# Substitutions in a minibinder against a DUF3052 domain-containing protein

The target is a DUF3052 domain-containing protein from Propioniciclava sinopodophylli.

Target sequence: MGFEPGQIIQELGWDTDVDESLRDAVMDAIDADLVEDALEAVDAVLLWWREEDGDVGDGLVDALRDLSSTGHIWLMTPKVGRDGYVEPADIAEGTATAGLVLASPASVSREWQAQRIVRPRAGKR

Starting binder: SVIEEIRKKLEKQRRKLRVIARYSRSEEDREKARELLEEVEEALEELEEAEESGELSEEDEKRLRALVRRAVMFVNRQ

Backbone model:
């Protein structure tokens, strides 16, 4: 996932079903706690999202609120077969609606799919 | 308990939603806050009944937790 010391990572959508080992690994990698309420722009957002949370695009728009211009989102959704599974088509649609781009996923959790979502490149021709 | 945990979270969002519904400069946001507030008030009544019976189904727990998360996300956009 590419986390480094000194980064500020916001966590949204936390509940008791999250992957605690992954959270611990992220905090160890940045040498800090995750933040819920950002006072400054954040380097990334760790967003936990389930089907019952609603439209993915709304979650992504919320995640953009305090995200730095160079930052990105890790969208965490339950893997297939689990309660709250989110269809890949819904993720793609929500990402496009939020004006964002799907990037490489990561295999970092047994129960959660990790999808990296990034801002489109500025100044494209 | 699960019931008490969810109730406390809903009461927190209820207070914030009441402020938004009354004072937001956006009519759209005031209306959305009122809609969420209705859902939260109904959920708190359900939890009051669940507290008396001592039972909350897993299906209801998931629905109520999703409502909490939805309310939190809306409030944070303000």
């Amino acid at each position: 996932m590419g986390f480094e010391p000194g980064q500020i990572i916001q966590e949204l959508g936390w509940d008791t079903d999250v992957d605690e080992s992954l959270r611990d690994a992220v905090m160890d990698a940045i040498d800090a706690d995750l933040v819920e309420d950002a006072l400054e722009a954040v380097d990334a957002v760790l967003l936990w999202w389930r089907e019952e949370d609603g439209d993915v695009g709304d979650g992504l728009v919320d995640a953009l609120r305090d995200l730095s211009s160079t930052g990105h989102i890790w969208l965490m959704t339950p893997k297939v077969g689990r309660d709250g599974y989110v269809e890949p088509a819904d993720i793609a649609e929500g990402t496009a609606t939020a004006g964002l781009v799907l990037a490489s996923p990561a295999s970092v959790s047994r129960e959660w799919q990790a999808q990296r979502i990034v801002r489109p490149r500025a100044g494209k021709r | 308990s699960v019931i008490e945990e969810i109730r406390k979270k809903l009461e927190k969002q209820r207070r914030k939603l009441r402020v938004i519904a009354r004072y937001s400069r956006s009519e759209e946001d005031r209306e959305k806050a009122r809609e969420l507030l209705e859902e939260v008030e109904e959920a708190l009544e359900e939890l009051e009944e669940a507290e008396e019976s001592g039972e909350l189904s897993e299906e209801d727990e998931k629905r109520l937790r999703a409502l909490v998360r939805r309310a939190v996300m809306f409030v944070n956009r303000q």

Every structure and binding outcome here comes from computation rather than experiment.

## K62R and M73R

Together, K62R and M73R improve predicted affinity. The starting binder has no reliable placement, but this variant docks through helix 3. Its Arg62 forms a salt bridge with target Glu52 and touches Asp83, while its Arg73 lies against target Trp49 and pairs with Asp62. Arginine plausibly suits this acidic surface, though neither substitution is tested alone. This becomes the current lead.

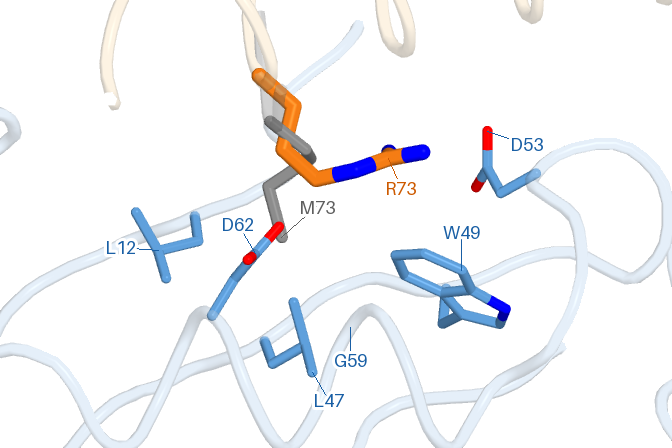
M73R near target Trp49 and Asp62, with the old side chain gray, the new one orange and target residues blue. Each close-up shows one of several predicted models, with close polar atoms joined by dashes; a bond that most other predictions lack is treated as absent in the text.

## R65G and N76F

When it comes to R65G and N76F, modelled binding gets much worse. In the current lead, binder Arg65 pairs with target Asp15, and binder Asn76 hydrogen-bonds to the target's own Arg65 through a backbone contact. Glycine and phenylalanine lack these polar side chains, and no convincing complex emerges.

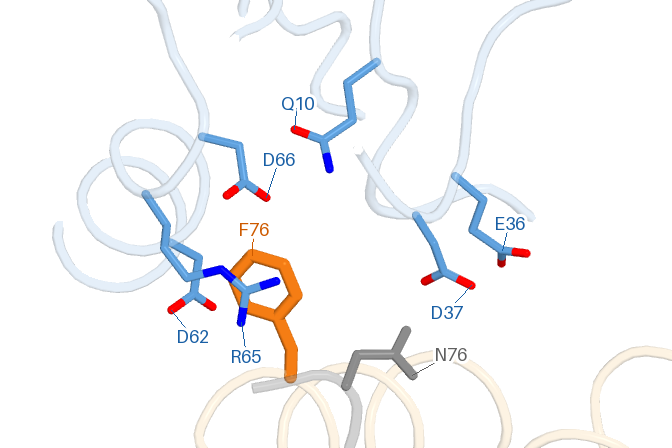
N76F near target Asp62, Arg65 and Asp66.

## R65I and R77G

Modelling suggests that R65I with R77G costs a great deal of affinity. Neither replacement can keep its arginine's salt bridge, to target Asp15 and Asp62 respectively. Losing charge at both sites probably explains why the binder no longer settles into place.

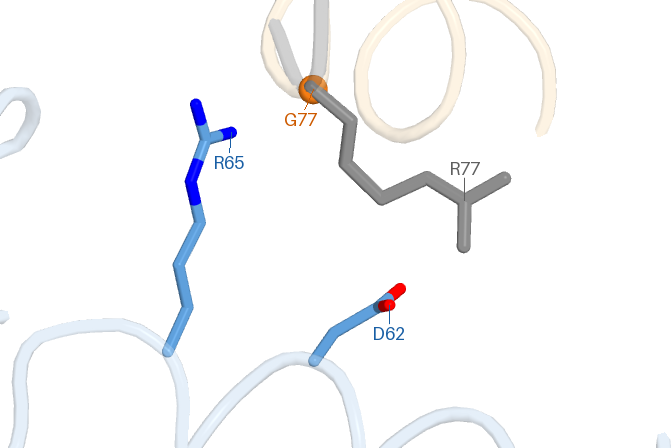
R77G near target Asp62 and Arg65, with the variant laid onto the earlier pose.

## A66G and N76D

For this binder, A66G with N76D hinders predicted binding. Binder Ala66 rests against target Glu52, which glycine only grazes. Binder positions 76 and 77 both lose their hydrogen bonds to target Arg65. A more flexible helix and an extra negative charge near acidic residues could each contribute.

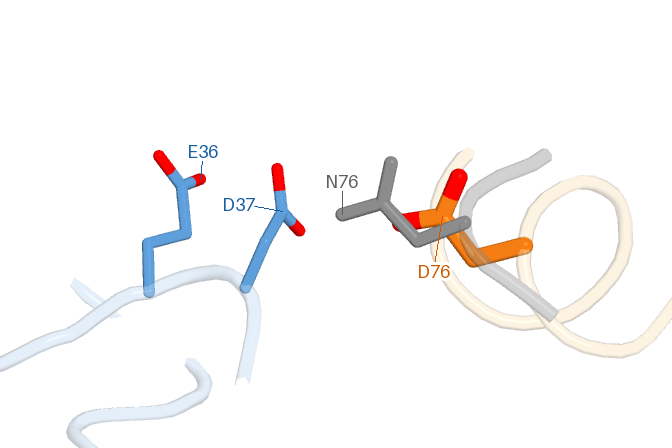
N76D near target Glu36 and Asp37.

## V40A and N76R

The V40A and N76R pair raises predicted affinity. Binder Arg76 trades the asparagine's hydrogen bond for contact with target Leu12 and a salt bridge to target Asp62, while binder Arg73 gives up its own bridge there. Position 40, in helix 2, stays off the target, so Arg76 is the likelier contributor, though that is unproven. Both substitutions join the current lead.

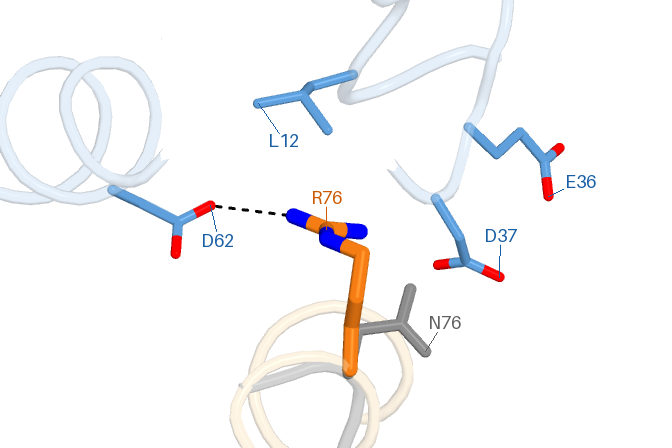
N76R near target Leu12 and Asp62.

## R73P and R77E

With R73P and R77E, modelled binding gets far worse, and no dependable pose remains. Proline removes the long side chain lying against target Trp49 and probably distorts helix 3. Glutamate puts a negative charge where binder Arg77 pairs with target Asp62.

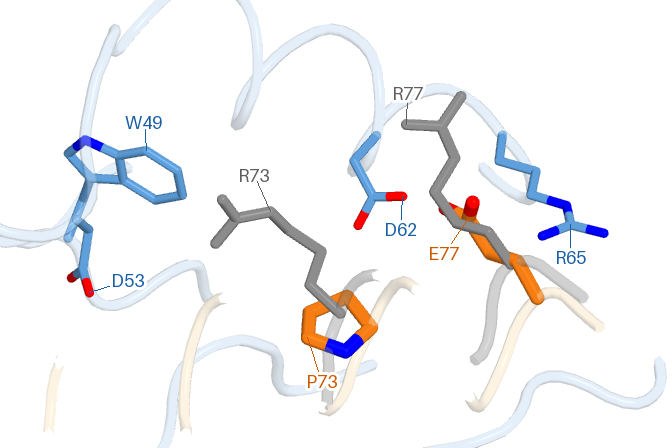
R73P and R77E near target Trp49 and Asp62, with the variant laid onto the earlier pose.

## E5Y and R62K

Modelling suggests the binder roughly retains its affinity with E5Y and R62K. Binder Tyr5, in helix 1, leans against target Thr16, which the glutamate hardly reaches. Binder Lys62 touches target Glu52 but loses the arginine's bridge to Asp83, while binder Arg69 gains a bridge to Glu52. These shifts may cancel out, and the current lead stays.

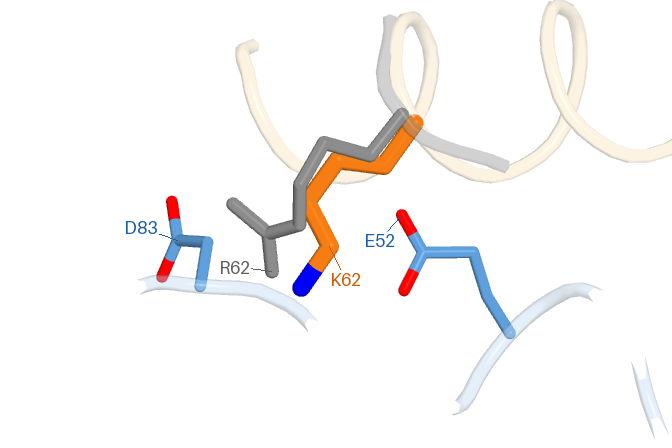
R62K near target Glu52 and Asp83.

## K9R and I20V

Here K9R with I20V helps predicted binding. Binder Lys9 only brushes target Asp15, whereas the longer arginine forms a salt bridge, plausibly anchoring helix 1. Binder position 20 has no lasting target contact either way. Elsewhere, binder Arg69 gains a bridge to target Glu52, and binder Arg77 loses its bridge to Asp62 in this model. Both substitutions carry forward.

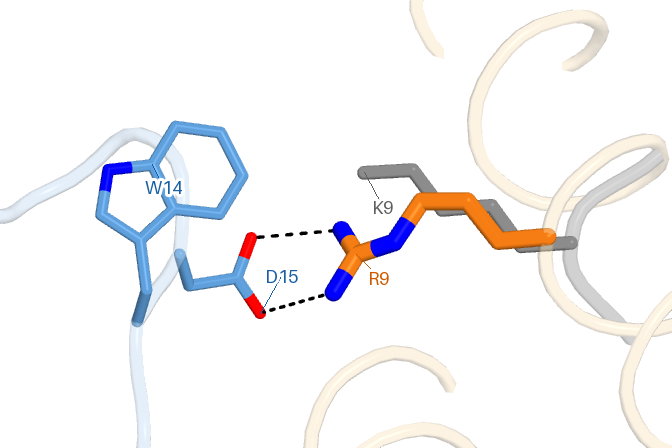
K9R near target Trp14 and Asp15.

## R69E and V72S

The R69E and V72S pair sharply weakens predicted affinity, leaving no credible docking. Binder Arg69 bridges target Asp15, Glu52 and Asp53, so glutamate there should turn attraction into repulsion. Binder Val72 only skims target Glu36, making the charge reversal the stronger suspect.

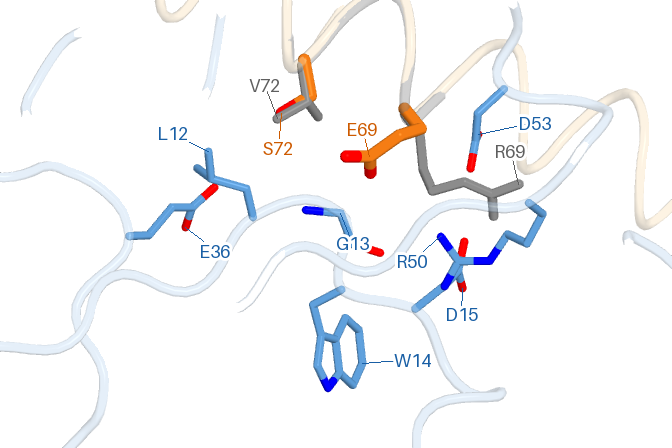
R69E and V72S near target Asp15, Glu36 and Asp53, with the variant laid onto the earlier pose.

## K8V and R18E

As for K8V and R18E, modelled binding gets better. Neither helix 1 position holds a steady contact with the target before or after, so the contacts don't explain the gain. This variant becomes the current lead.

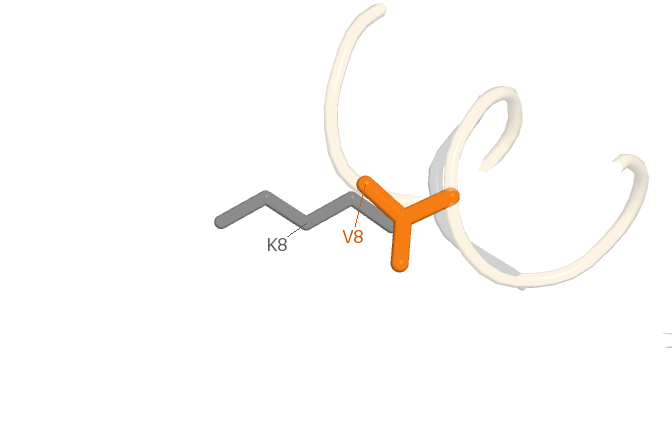
K8V, with no target residue close enough to be drawn.

## R9K and R76A

Modelling suggests a large loss of affinity with R9K and R76A. Binder Lys9 keeps its charge but lets go of target Asp15. Binder Ala76 keeps the backbone hydrogen bond to target Arg65, but loses the Leu12 contact and the bridges to Asp62 and Asp66. Side-chain reach seems to matter, although the two effects can't be separated.

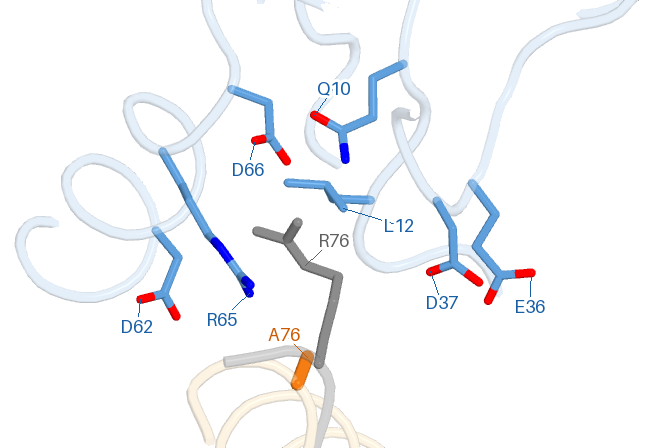
R76A near target Leu12, Asp62 and Asp66.

## R69P and R73H

For this binder, R69P with R73H severely hinders predicted binding. The pose changes: binder Pro69 leaves the acidic cluster for target Trp49, Asp58 and Asp62, while binder His73 sits against target Leu12, Gly13 and Trp49. These new contacts apparently can't replace Arg69's salt bridges, and proline may also strain the helix.

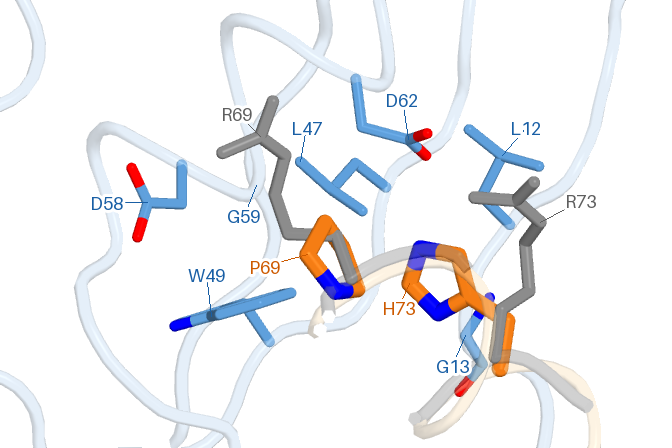
R69P and R73H near target Gly13, Trp49 and Asp62, with the old binder laid onto the new pose.

## E5Y and R65K

Combining E5Y with R65K leaves predicted affinity about as is. Binder Tyr5 replaces a like-charge encounter with target Asp15 by a hydrogen bond, and touches Thr16. However, binder Lys65 swaps the Asp15 bridge for a hydrogen bond to Thr16, and binder Arg62 and Arg69 lose their bridges to target Glu52. It looks like an even trade, and neither substitution is kept.

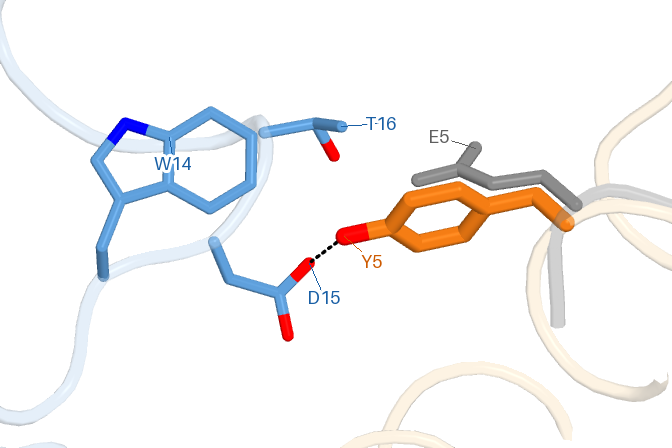
E5Y near target Asp15 and Thr16.

## R65Y and R77Y

When it comes to R65Y and R77Y, modelled binding gets much worse. Binder Tyr65 scarcely meets target Asp15. Binder Tyr77 touches target Asp62 and Arg65 and hydrogen-bonds to the Asp62 backbone, but lacks the salt bridge that Arg77 makes in the current lead. Aromatic bulk seems a poor replacement for charge here.

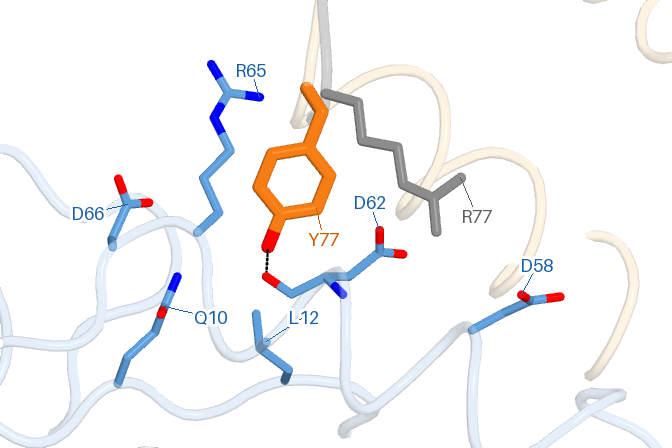
R77Y near target Asp62 and Arg65.

## R69G and R77I

Modelling suggests the binder loses a great deal of affinity with R69G and R77I. Glycine can't reach target Asp15, Glu52 and Asp53, and isoleucine can't form a salt bridge with Asp62. No trustworthy placement remains, consistent with these arginines holding helix 3 down.

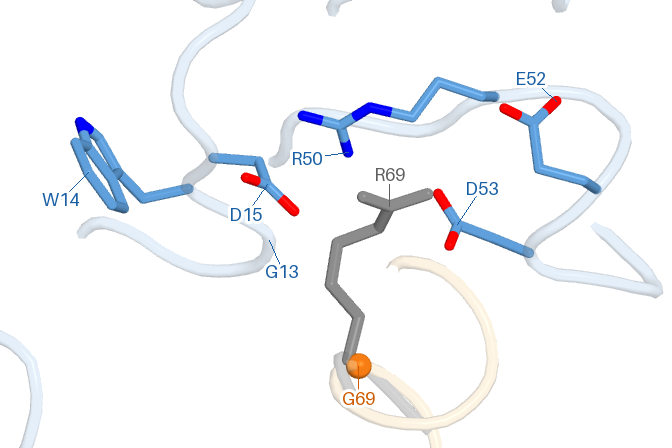
R69G near target Asp15, Glu52 and Asp53, with the variant laid onto the earlier pose.

## R73Q and R76G

Here R73Q with R76G greatly hinders predicted binding. Binder Gln73 hydrogen-bonds to target Asp62 but gives up Trp49 and the Asp53 backbone. Binder Gly76 loses the Leu12 contact and the bridges to Asp62 and Asp66, merely brushing Asp37. A neutral hydrogen bond is probably too little compensation.

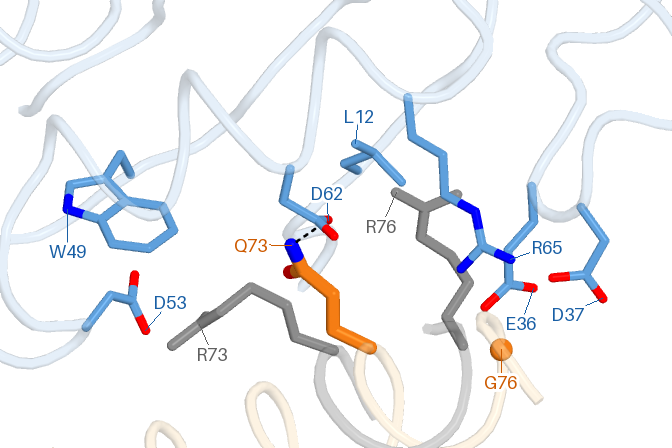
R73Q and R76G near target Leu12, Trp49 and Asp62.

## R62E and R77N

The R62E and R77N pair strongly weakens predicted affinity. Binder Glu62 faces the like charges of target Glu52 and Asp83, where arginine made a salt bridge to Glu52. Binder Asn77 hydrogen-bonds to target Asp62 and Arg65 but offers no charge. Both substitutions probably erode the electrostatic match.

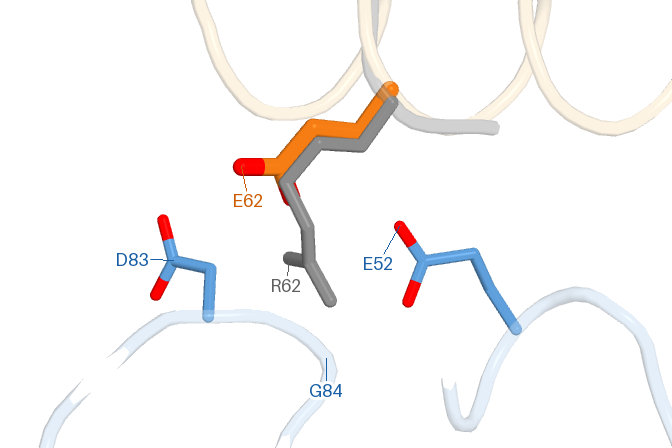
R62E near target Glu52 and Asp83.

## The resulting design

The best design overall is the K8V and R18E variant, which also carries K9R, I20V, V40A, K62R, M73R and N76R. It is predicted to bind far better than the start, with a confidently modelled interface.

Final binder: SVIEEIRVRLEKQRRKLEVVARYSRSEEDREKARELLEEAEEALEELEEAEESGELSEEDERRLRALVRRAVRFVRRQ

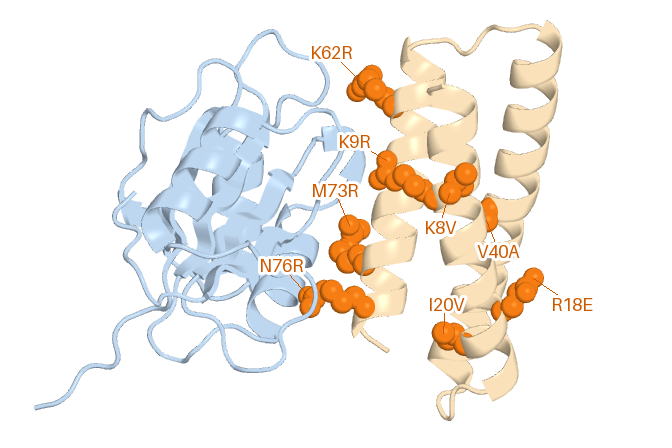
The whole final complex, with the target pale blue, the binder pale orange and side chains that differ from the start as orange spheres.

## What this target wants

The predictions favor long, positively charged side chains along one face of helix 3. Binder Arg62 meets target Glu52 and Asp83, and binder Arg69 spans target Asp15, Glu52 and Asp53. Binder Arg65 and, from helix 1, Arg9 converge on target Asp15. Near the C-terminus, binder Arg76 pairs with target Asp62 and Asp66, and binder Arg77 with Asp62.

Arginine also seems useful for packing, with binder Arg73 against target Trp49 and binder Arg76 against Leu12. Binder Ala66 supplies a small contact with target Glu52. Lysine appears tolerable at binder position 62 or 65, though each is tested only alongside E5Y.

The models disfavor acidic residues at binder positions 62, 69, 76 and 77, glycine or proline in helix 3, and neutral replacements for the interface arginines. Because the substitutions come in pairs, this overall pattern is firmer than the verdict on any single residue.